A binder for this site on a DUF317 domain-containing protein from Kitasatospora had to meet a chemically mixed surface, where strands and loops placed hydrophobic side chains directly beside acidic and basic ones. All structures and effects on binding described here came from computation, and none was measured.

Target sequence: MDSTTSPDRSAPARRPRRPAESEPRKRVTAPLPGSTWYHAKPVGVRPAYLALGTYTSLVRARRVLQAASWTRTDQGKTAAFTSGDLRVLLHESTDRSYQREVLTAHGPSWRAVFSAQTPDEVLASAAEALVEVSSASQDGTPDPADRDNALYCLAEAGWEGADAPGDGIARVTSPDRLAEVLCHPGGRAWLITVGMDGEGWEAELVGDCPEQLVEAVVGSLAAESPVRRFSADLPNALRRFLDVGPDPDRTDTARGLSPAARVAGAAAPVVTHVPAVPAPARRSR

Starting minibinder, 90 residues: NKFREMIVENVYPLLLLRADLIIKQAKRDYGINISKKKLIKLIKEVYKESLSKAKKGEELEGVDFDGPRPYVDAHNHMLRKLFKKIREAN

Predicted structure:
């Protein structure tokens, strides 16, 4: 097993370090004359599935589809991207009428729906997978997802699973118990629920979803690498479950020079983990 | 009407996945205690009724099969019918 799967799941979610204890809780967003004002400080956040998406959560997914030259049509605040039989709708409005769905994707026999607070990284991974499916469709029909192969990465990441013999539904729960993946015995329905107290997201995948899509979405839940957020955008109720550290994209994160380390209150180096695709989680099982 | 049937057939297992959430909602919103076994029976009834209408080409209330979100529409339709049956069974 390779595929840059995160090699170490021994790093459980740590008690989040809230930087606000040593800094003002609210920052004025207006620039000051003659200064490089920062509206919010970038930080690294784990686990990625709790790093809830904001109104900009679709930016990366949109760029992926545009770079792949998918045909775009807009109707109001919904952008529709099409390639062959594949269609992706990005609902770029904060209008509450789209609260259940921010991204929908479908093919002739399947559909995936992602709610408004779905993390950017999950949405981007789904888009990337569909670009791969589209590229491969000229060479053949993509295989449908295999339930056990898709779920294996979560087991390697320390998620607890229980099969209920009576209904056969696979139920896999994150170590912090804030995320759950349910899969119907035939692999034709997936439900992901994440969060608590009105802060969270869900995803539904039904029908013959391509294996690339299911594996990208489920695999993104096991990602061990921190994801970049602005500190002002962190969820309130979930914040105590977040491990907040230095900005993973900062090239000057050398110890003692990182502004993010001072904001976090402790200079904890970001440990680079191989992404969590399970070492043995291959279709060959 | 193979497309309509496929949509209904794909929504059914999603309702099964939501069974525990539906039980909690029935208690929270209507004060109804329903066993999972009985709920699954009602889900199967809603499925059979919706599938029968789809096979006959009949409309499902609130479902625009030609619209942008037929799966979501069908899910909401079947969920509404399910809660109606839960309340009537009580």
């Amino acid at each position: 097993m390779d595929s840059t799967t995160s090699p170490d799941r021994s790093a459980p979610a740590r008690r989040p370090r809230r930087p606000a204890e040593s800094e003002p809780r609210k920052r004025v967003t207006a620039p000051l004359p003659g200064s490089t004002w920062y509206h919010a400080k970038p930080v690294g956040v784990r686990p990625a599935y709790l790093a809830l998406g904001t109104y900009t959560s679709l930016v990366r997914a949109r760029r992926v589809l545009q770079a792949a030259s998918w045909t775009r049509t807009d109707q109001g605040k919904t952008a529709a991207f099409t390639s062959g039989d594949l269609r992706v709708l990005l609902h770029e409005s904060t209008d509450r009428s789209y609260q259940r769905e921010v991204l929908t994707a479908h093919g002739p026999s399947w559909r995936a729906v992602f709610s408004a607070q779905t993390p950017d990284e999950v949405l981007a991974s789904a888009a990337e997978a569909l670009v791969e499916v589209s590229s491969a469709s000229q060479d053949g029909t993509p295989d449908p997802a295999d339930r056990d192969n898709a779920l294996y990465c979560l087991a390697e990441a320390g998620w607890e699973g229980a099969d209920a013999p009576g209904d056969g539904i696979a139920r896999v729960t994150s170590p912090d118990r804030l995320a759950e993946v349910l899969c119907h015995p035939g692999g034709r329905a997936w439900l992901i629920t994440v969060g608590m107290d009105g802060e969270g997201w869900e995803a539904e995948l039904v029908g013959d979803c391509p294996e690339q899509l299911v594996e990208a979405v489920v695999g993104s839940l096991a990602a061990e690498s921190p994801v970049r957020r602005f500190s002002a955008d962190l969820p309130n109720a979930l914040r105590r479950f977040l491990d907040v550290g230095p900005d993973p994209d900062r090239t000057d994160t050398a110890r003692g020079l990182s502004p993010a380390a001072r904001v976090a209150g402790a200079a904890a180096p970001v440990v680079t983990h191989v992404p969590a695709v399970p070492a043995p989680a291959r279709r060959s099982r | 009407n193979k497309f309509r049937e496929m949509i209904v057939e794909n929504v059914y297992p999603l309702l099964l996945l939501r069974a525990d959430l539906i039980i909690k909602q029935a208690k929270r919103d209507y004060g109804i205690n329903i066993s999972k076994k009985k709920l699954i029976k009602l889900i199967k009834e809603v499925y059979k009724e919706s599938l029968s209408k789809a096979k006959k080409g009949e409309e499902l209330e609130g479902v625009d099969f030609d619209g942008p979100r037929p799966y979501v529409d069908a899910h909401n339709h079947m969920l509404r019918k399910l809660f109606k049956k839960i309340r009537e069974a009580n």

Helix 1 of the starting binder supplied most of the modelled interface, with further contacts from helices 2 and 3 and a loop. Each mutant was made from, and compared with, the best design at that point, called the template.

The first substitution was R to A at position 18 in helix 1, where arginine lay against target L191, formed salt bridges with target E202 and E204, and approached the like-charged target R100. Predicted affinity stood below that of the template, which was retained. The mutant could not be placed reliably on the target. Losing the salt bridges and packing probably outweighed any relief of repulsion.

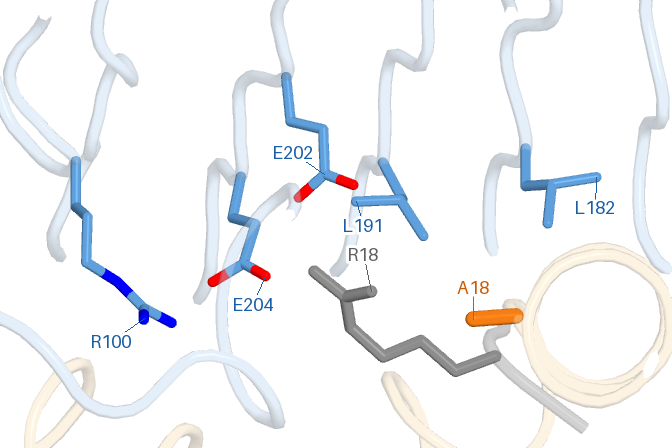
R to A at position 18 is shown near target L191, E202 and E204, with the old side chain gray, the new one orange and target residues blue. The close-ups each come from a single predicted structure, whose polar contacts are dashed; the text goes by what most predictions agree on, which may be fewer bonds.

The same arginine, paired with target E202 and E204, was changed in the mutant R to H at position 18. This variant was predicted to bind worse and was set aside. Its binding mode was uncertain. Histidine, shorter and mostly uncharged at neutral pH, was presumably a poor partner for the glutamates.

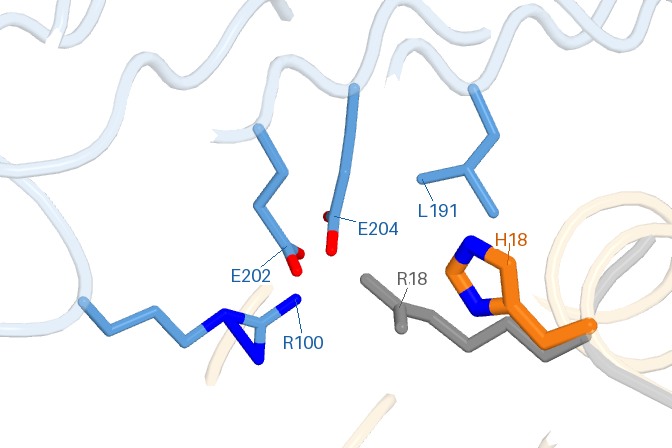
R to H at position 18 is overlaid on the template's pose beside target R100, L191, E202 and E204.

The binder was next altered by L to F at position 14, where the helix 1 leucine touched target L191 and E204. Its computed grip loosened, and leucine was kept. No dependable arrangement of the complex emerged, possibly because the aromatic ring was too bulky to lie against the strands.

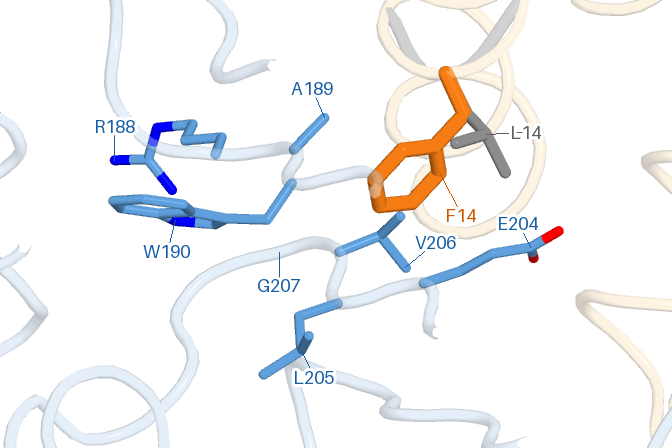
L to F at position 14 is overlaid on the template's pose near target W190, E204 and V206.

Another mutant carried P to L at position 13, replacing a helix 1 proline that rested on target H184 and A189. It far outperformed the template in the prediction and took its place. Binder L13 lay against target H184 and R188, binder E9 gained a salt bridge to that arginine, and binder L17 lost contact with target C183. Leucine may have regularized the helix by restoring a backbone NH, while also reaching farther along the target loop.

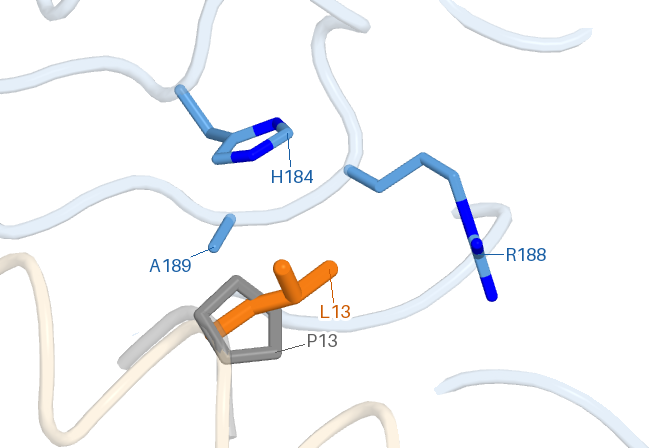
P to L at position 13 is shown with target H184, R188 and A189.

In the L13 template, R to I at position 18 removed the arginine that still touched target L191 and paired with target E202 and E204. Predicted affinity fell far below that of the template, so arginine stayed. The mutant had no well-defined placement, suggesting that hydrophobic bulk could not stand in for the charge pairs.

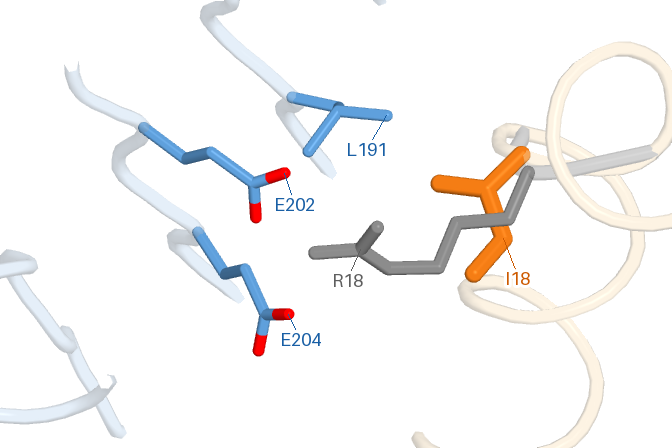
R to I at position 18 is overlaid on the template's pose beside target L191, E202 and E204.

The substitution E to D at position 9 shortened the helix 1 side chain that formed a salt bridge with target R188. The variant was predicted to bind about as well and was not adopted. The binder shifted, and D9 found no stable partner, so that salt bridge appeared to contribute little.

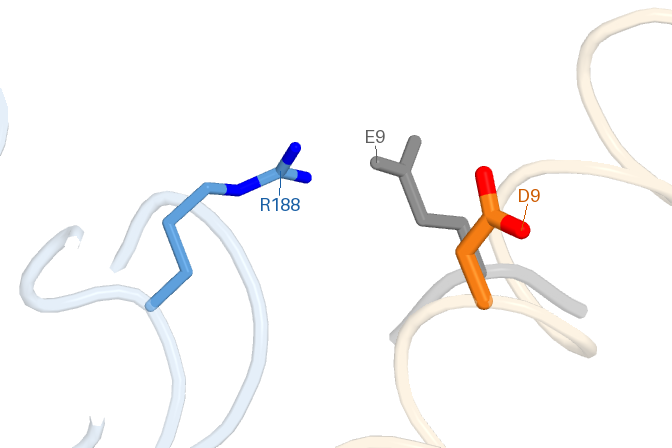
E to D at position 9 is shown with target R188.

A binder loop was altered by R to N at position 69, whose arginine paired with target E101. The modelled grip was essentially unchanged, and the template was kept. Binder N69 only grazed target L89, and binder R18 lost its packing against target L191. The loop's ion pair may have repaid little more than the cost of displacing water from its charges.

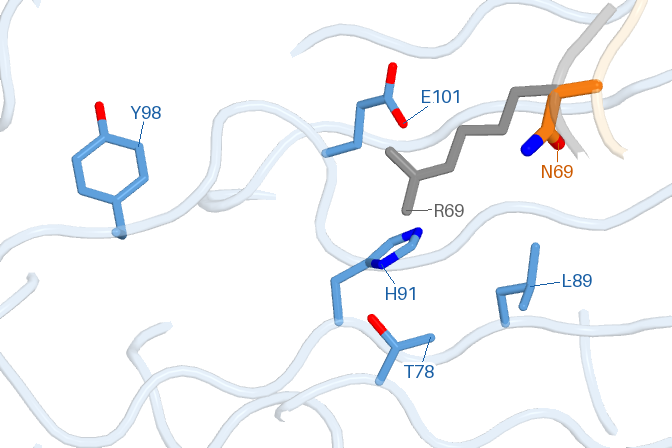
R to N at position 69 is shown with target L89, H91 and E101.

With L to M at position 13, the leucine against target H184 and R188 gave way to an unbranched side chain. This binder underperformed the template in predicted binding and was dropped. M13 kept the contact with target R188 but not with target H184, which suggested that engaging the histidine mattered.

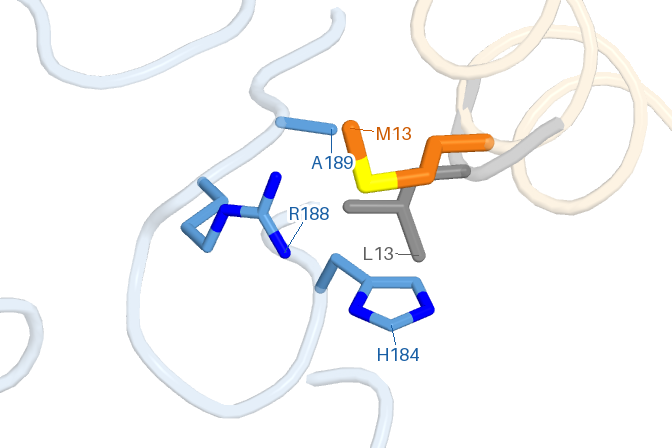
L to M at position 13 is shown with target H184, R188 and A189.

The substitution L to F at position 14 was then made in the L13 template, where binder L14 touched target E204 and V206. Computed affinity stood far below that of the template, and the mutant was discarded. Again the binder could not be positioned with confidence, consistent with too little room for a ring in either background.

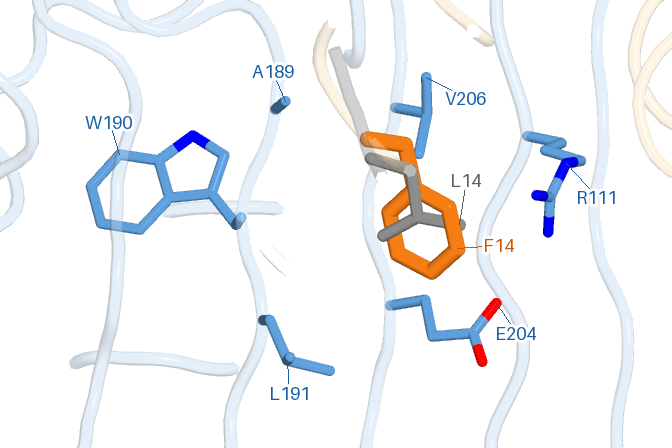
L to F at position 14 is shown with target L191, E204 and V206.

That leucine, resting on target E204 and V206, was exchanged for its isomer by L to I at position 14. The variant was predicted to bind far better and became the template. I14 touched the same residues, but the binder shifted. Its L13 gained a backbone hydrogen bond to target H184, its L16 settled against that histidine, and its Y71 reached target V113. Branching closer to the backbone probably reseated the helix, with benefits spread across the interface.

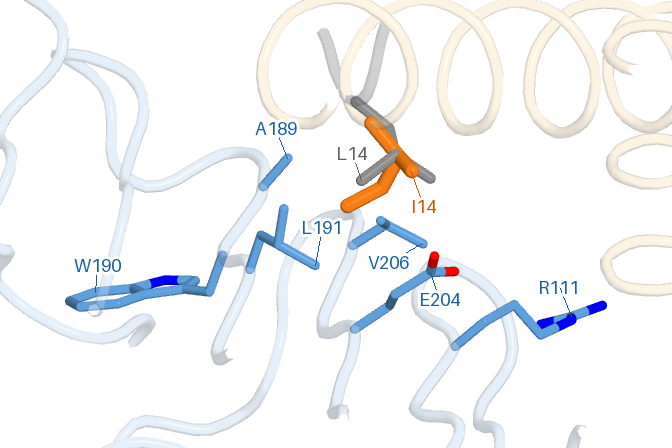
L to I at position 14 is shown with target L191, E204 and V206.

The binder, now carrying L13 and I14, was altered by L to M at position 17, where the helix 1 leucine nestled among target I169, L182, H184, A189, W190 and L191. Its predicted grip loosened greatly, and leucine was retained. M17 kept those neighbors and added target C183, while binder K36 paired with target D167. However, the binder moved, and target H184 lost both the hydrogen bond with binder L13 and the contact with binder L16. The longer side chain may have displaced the helix at a cost the added contacts did not repay.

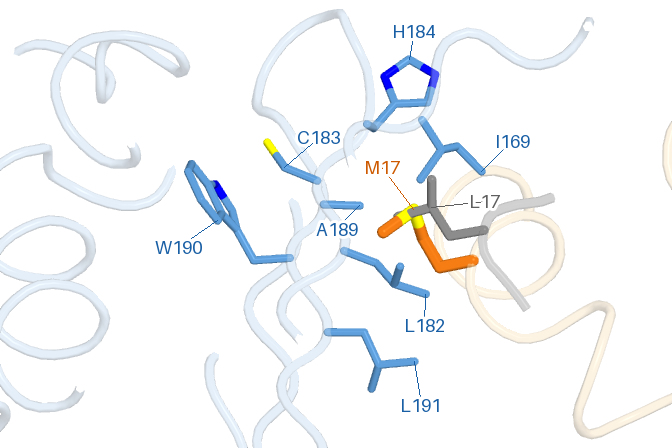
L to M at position 17 is shown with target I169, L182, C183, H184 and L191.

Next, R to M at position 18 replaced the arginine spanning target L191, E202 and E204 with a long, neutral residue. This binder fell far short of the template in the calculation and was rejected. M18 only brushed target L191, the salt bridges were gone, and in the shifted complex binder L13 left target R188. Binder K36 no longer approached the like-charged target R171, but this evidently did not compensate. Length without positive charge seemed insufficient at position 18.

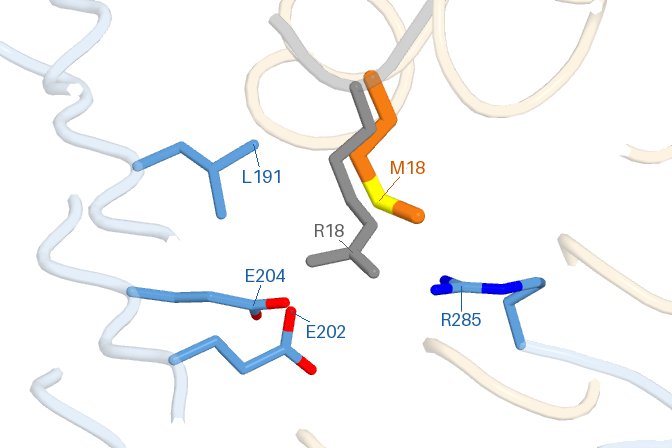
R to M at position 18 is shown with target L191, E202 and E204.

In helix 3, H to K at position 75 replaced a histidine that by then formed a hydrogen bond with target E204. Predicted affinity stood above that of the template, and the mutant succeeded it. The binder shifted, with K75 lying against target E204 and forming a salt bridge to it. A full positive charge probably suited this acidic patch better than a largely neutral ring.

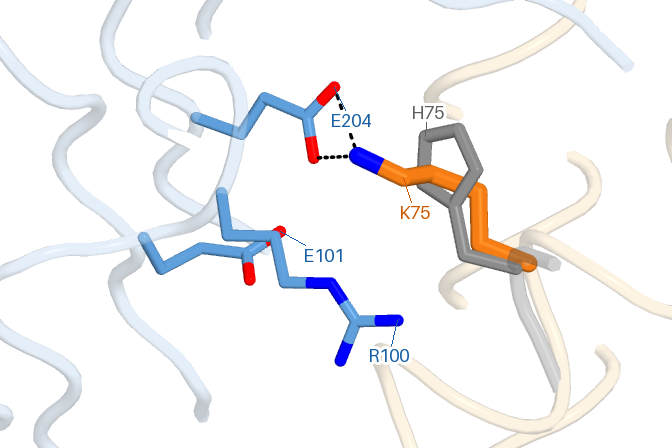
H to K at position 75 is shown with target R100, E101 and E204.

In the template bearing L13, I14 and K75, R to K at position 69 changed the loop arginine that touched target H91 and paired with target E101. The variant was expected to bind about as well and was not carried forward. K69 preserved both interactions and also packed against target E101. Together with the asparagine result, this pointed to a tolerant position.

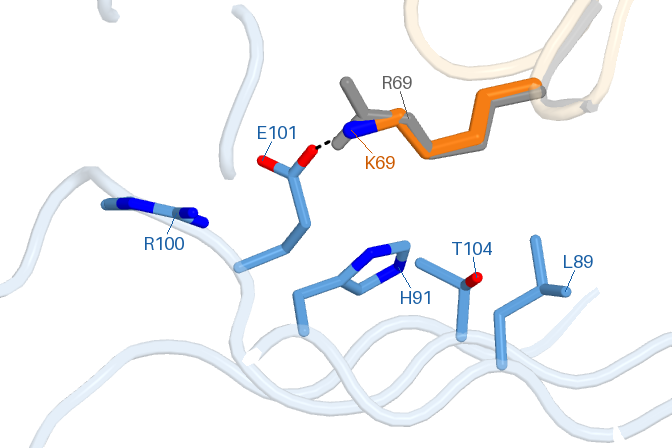
R to K at position 69 is shown with target L89, H91 and E101.

The binder was altered by F to W at position 83, a helix 3 site without persistent target contact. Its computed grip stayed much as it was, and phenylalanine remained. W83 likewise made no lasting contact, which probably explained the lack of effect.

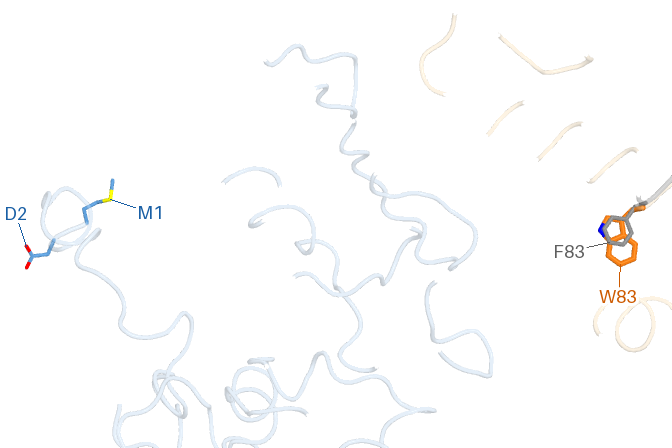
F to W at position 83 is shown with target M1 and D2.

The substitution L to E at position 13 placed an acid where leucine touched target H184 and R188 and made a backbone hydrogen bond to the histidine. In the prediction, this binder performed like the template, which was kept. E13 preserved those contacts and added a hydrogen bond to target H184 and a salt bridge to target R188, while binder E9 lost its own bridge to that arginine. One ion pair had apparently been traded for another.

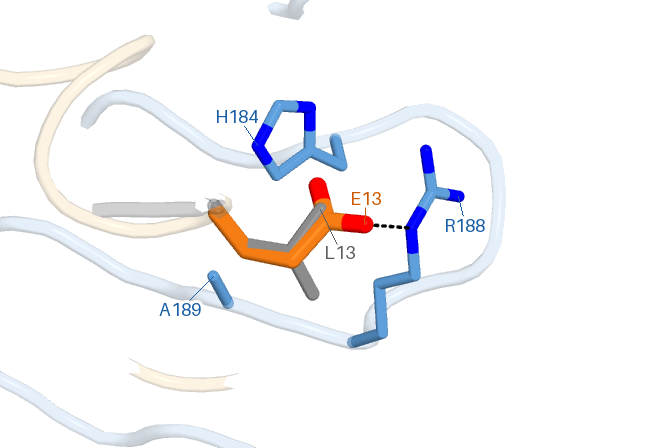
L to E at position 13 is shown with target H184, R188 and A189.

The best design combined P to L at position 13, L to I at position 14 and H to K at position 75. It was predicted to bind far better than the starting binder, with a confidently modelled interface.

Final sequence: NKFREMIVENVYLILLLRADLIIKQAKRDYGINISKKKLIKLIKEVYKESLSKAKKGEELEGVDFDGPRPYVDAKNHMLRKLFKKIREAN

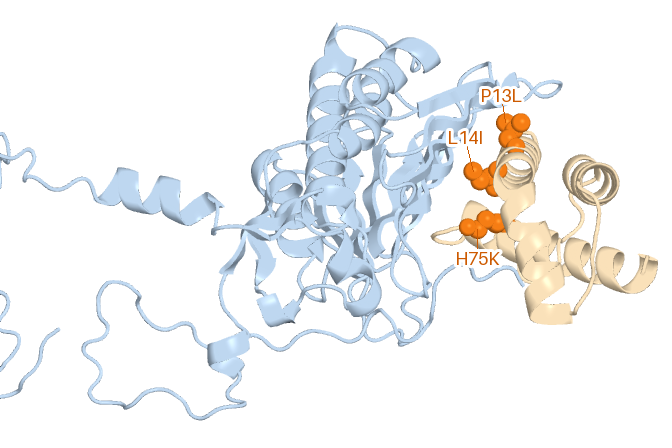
The final complex is shown with the target pale blue, the binder pale orange and the side chains that differ from the start as orange spheres.

Overall, the predictions favored a binder whose helix 1 sat closely on the target strands and the loop residue H184. Binder position 14 did best with isoleucine, against target L191, E204 and V206, and position 17 with leucine, among target I169, L182, W190 and L191. Position 13 accepted leucine or glutamate, both of which touched target H184 and R188. The acidic target patch favored positive charge, supplied by binder R18 to E202 and E204 and by binder K75 to E204.

Binder D20 paired with target R171, and binder Y71 lay against target R111, V113 and V206, but neither was varied. Binder positions 9, 69 and 83 tolerated the substitutions tried. The predictions disfavored proline or methionine at position 13, phenylalanine at position 14, methionine at position 17, and every tested replacement for the arginine at position 18.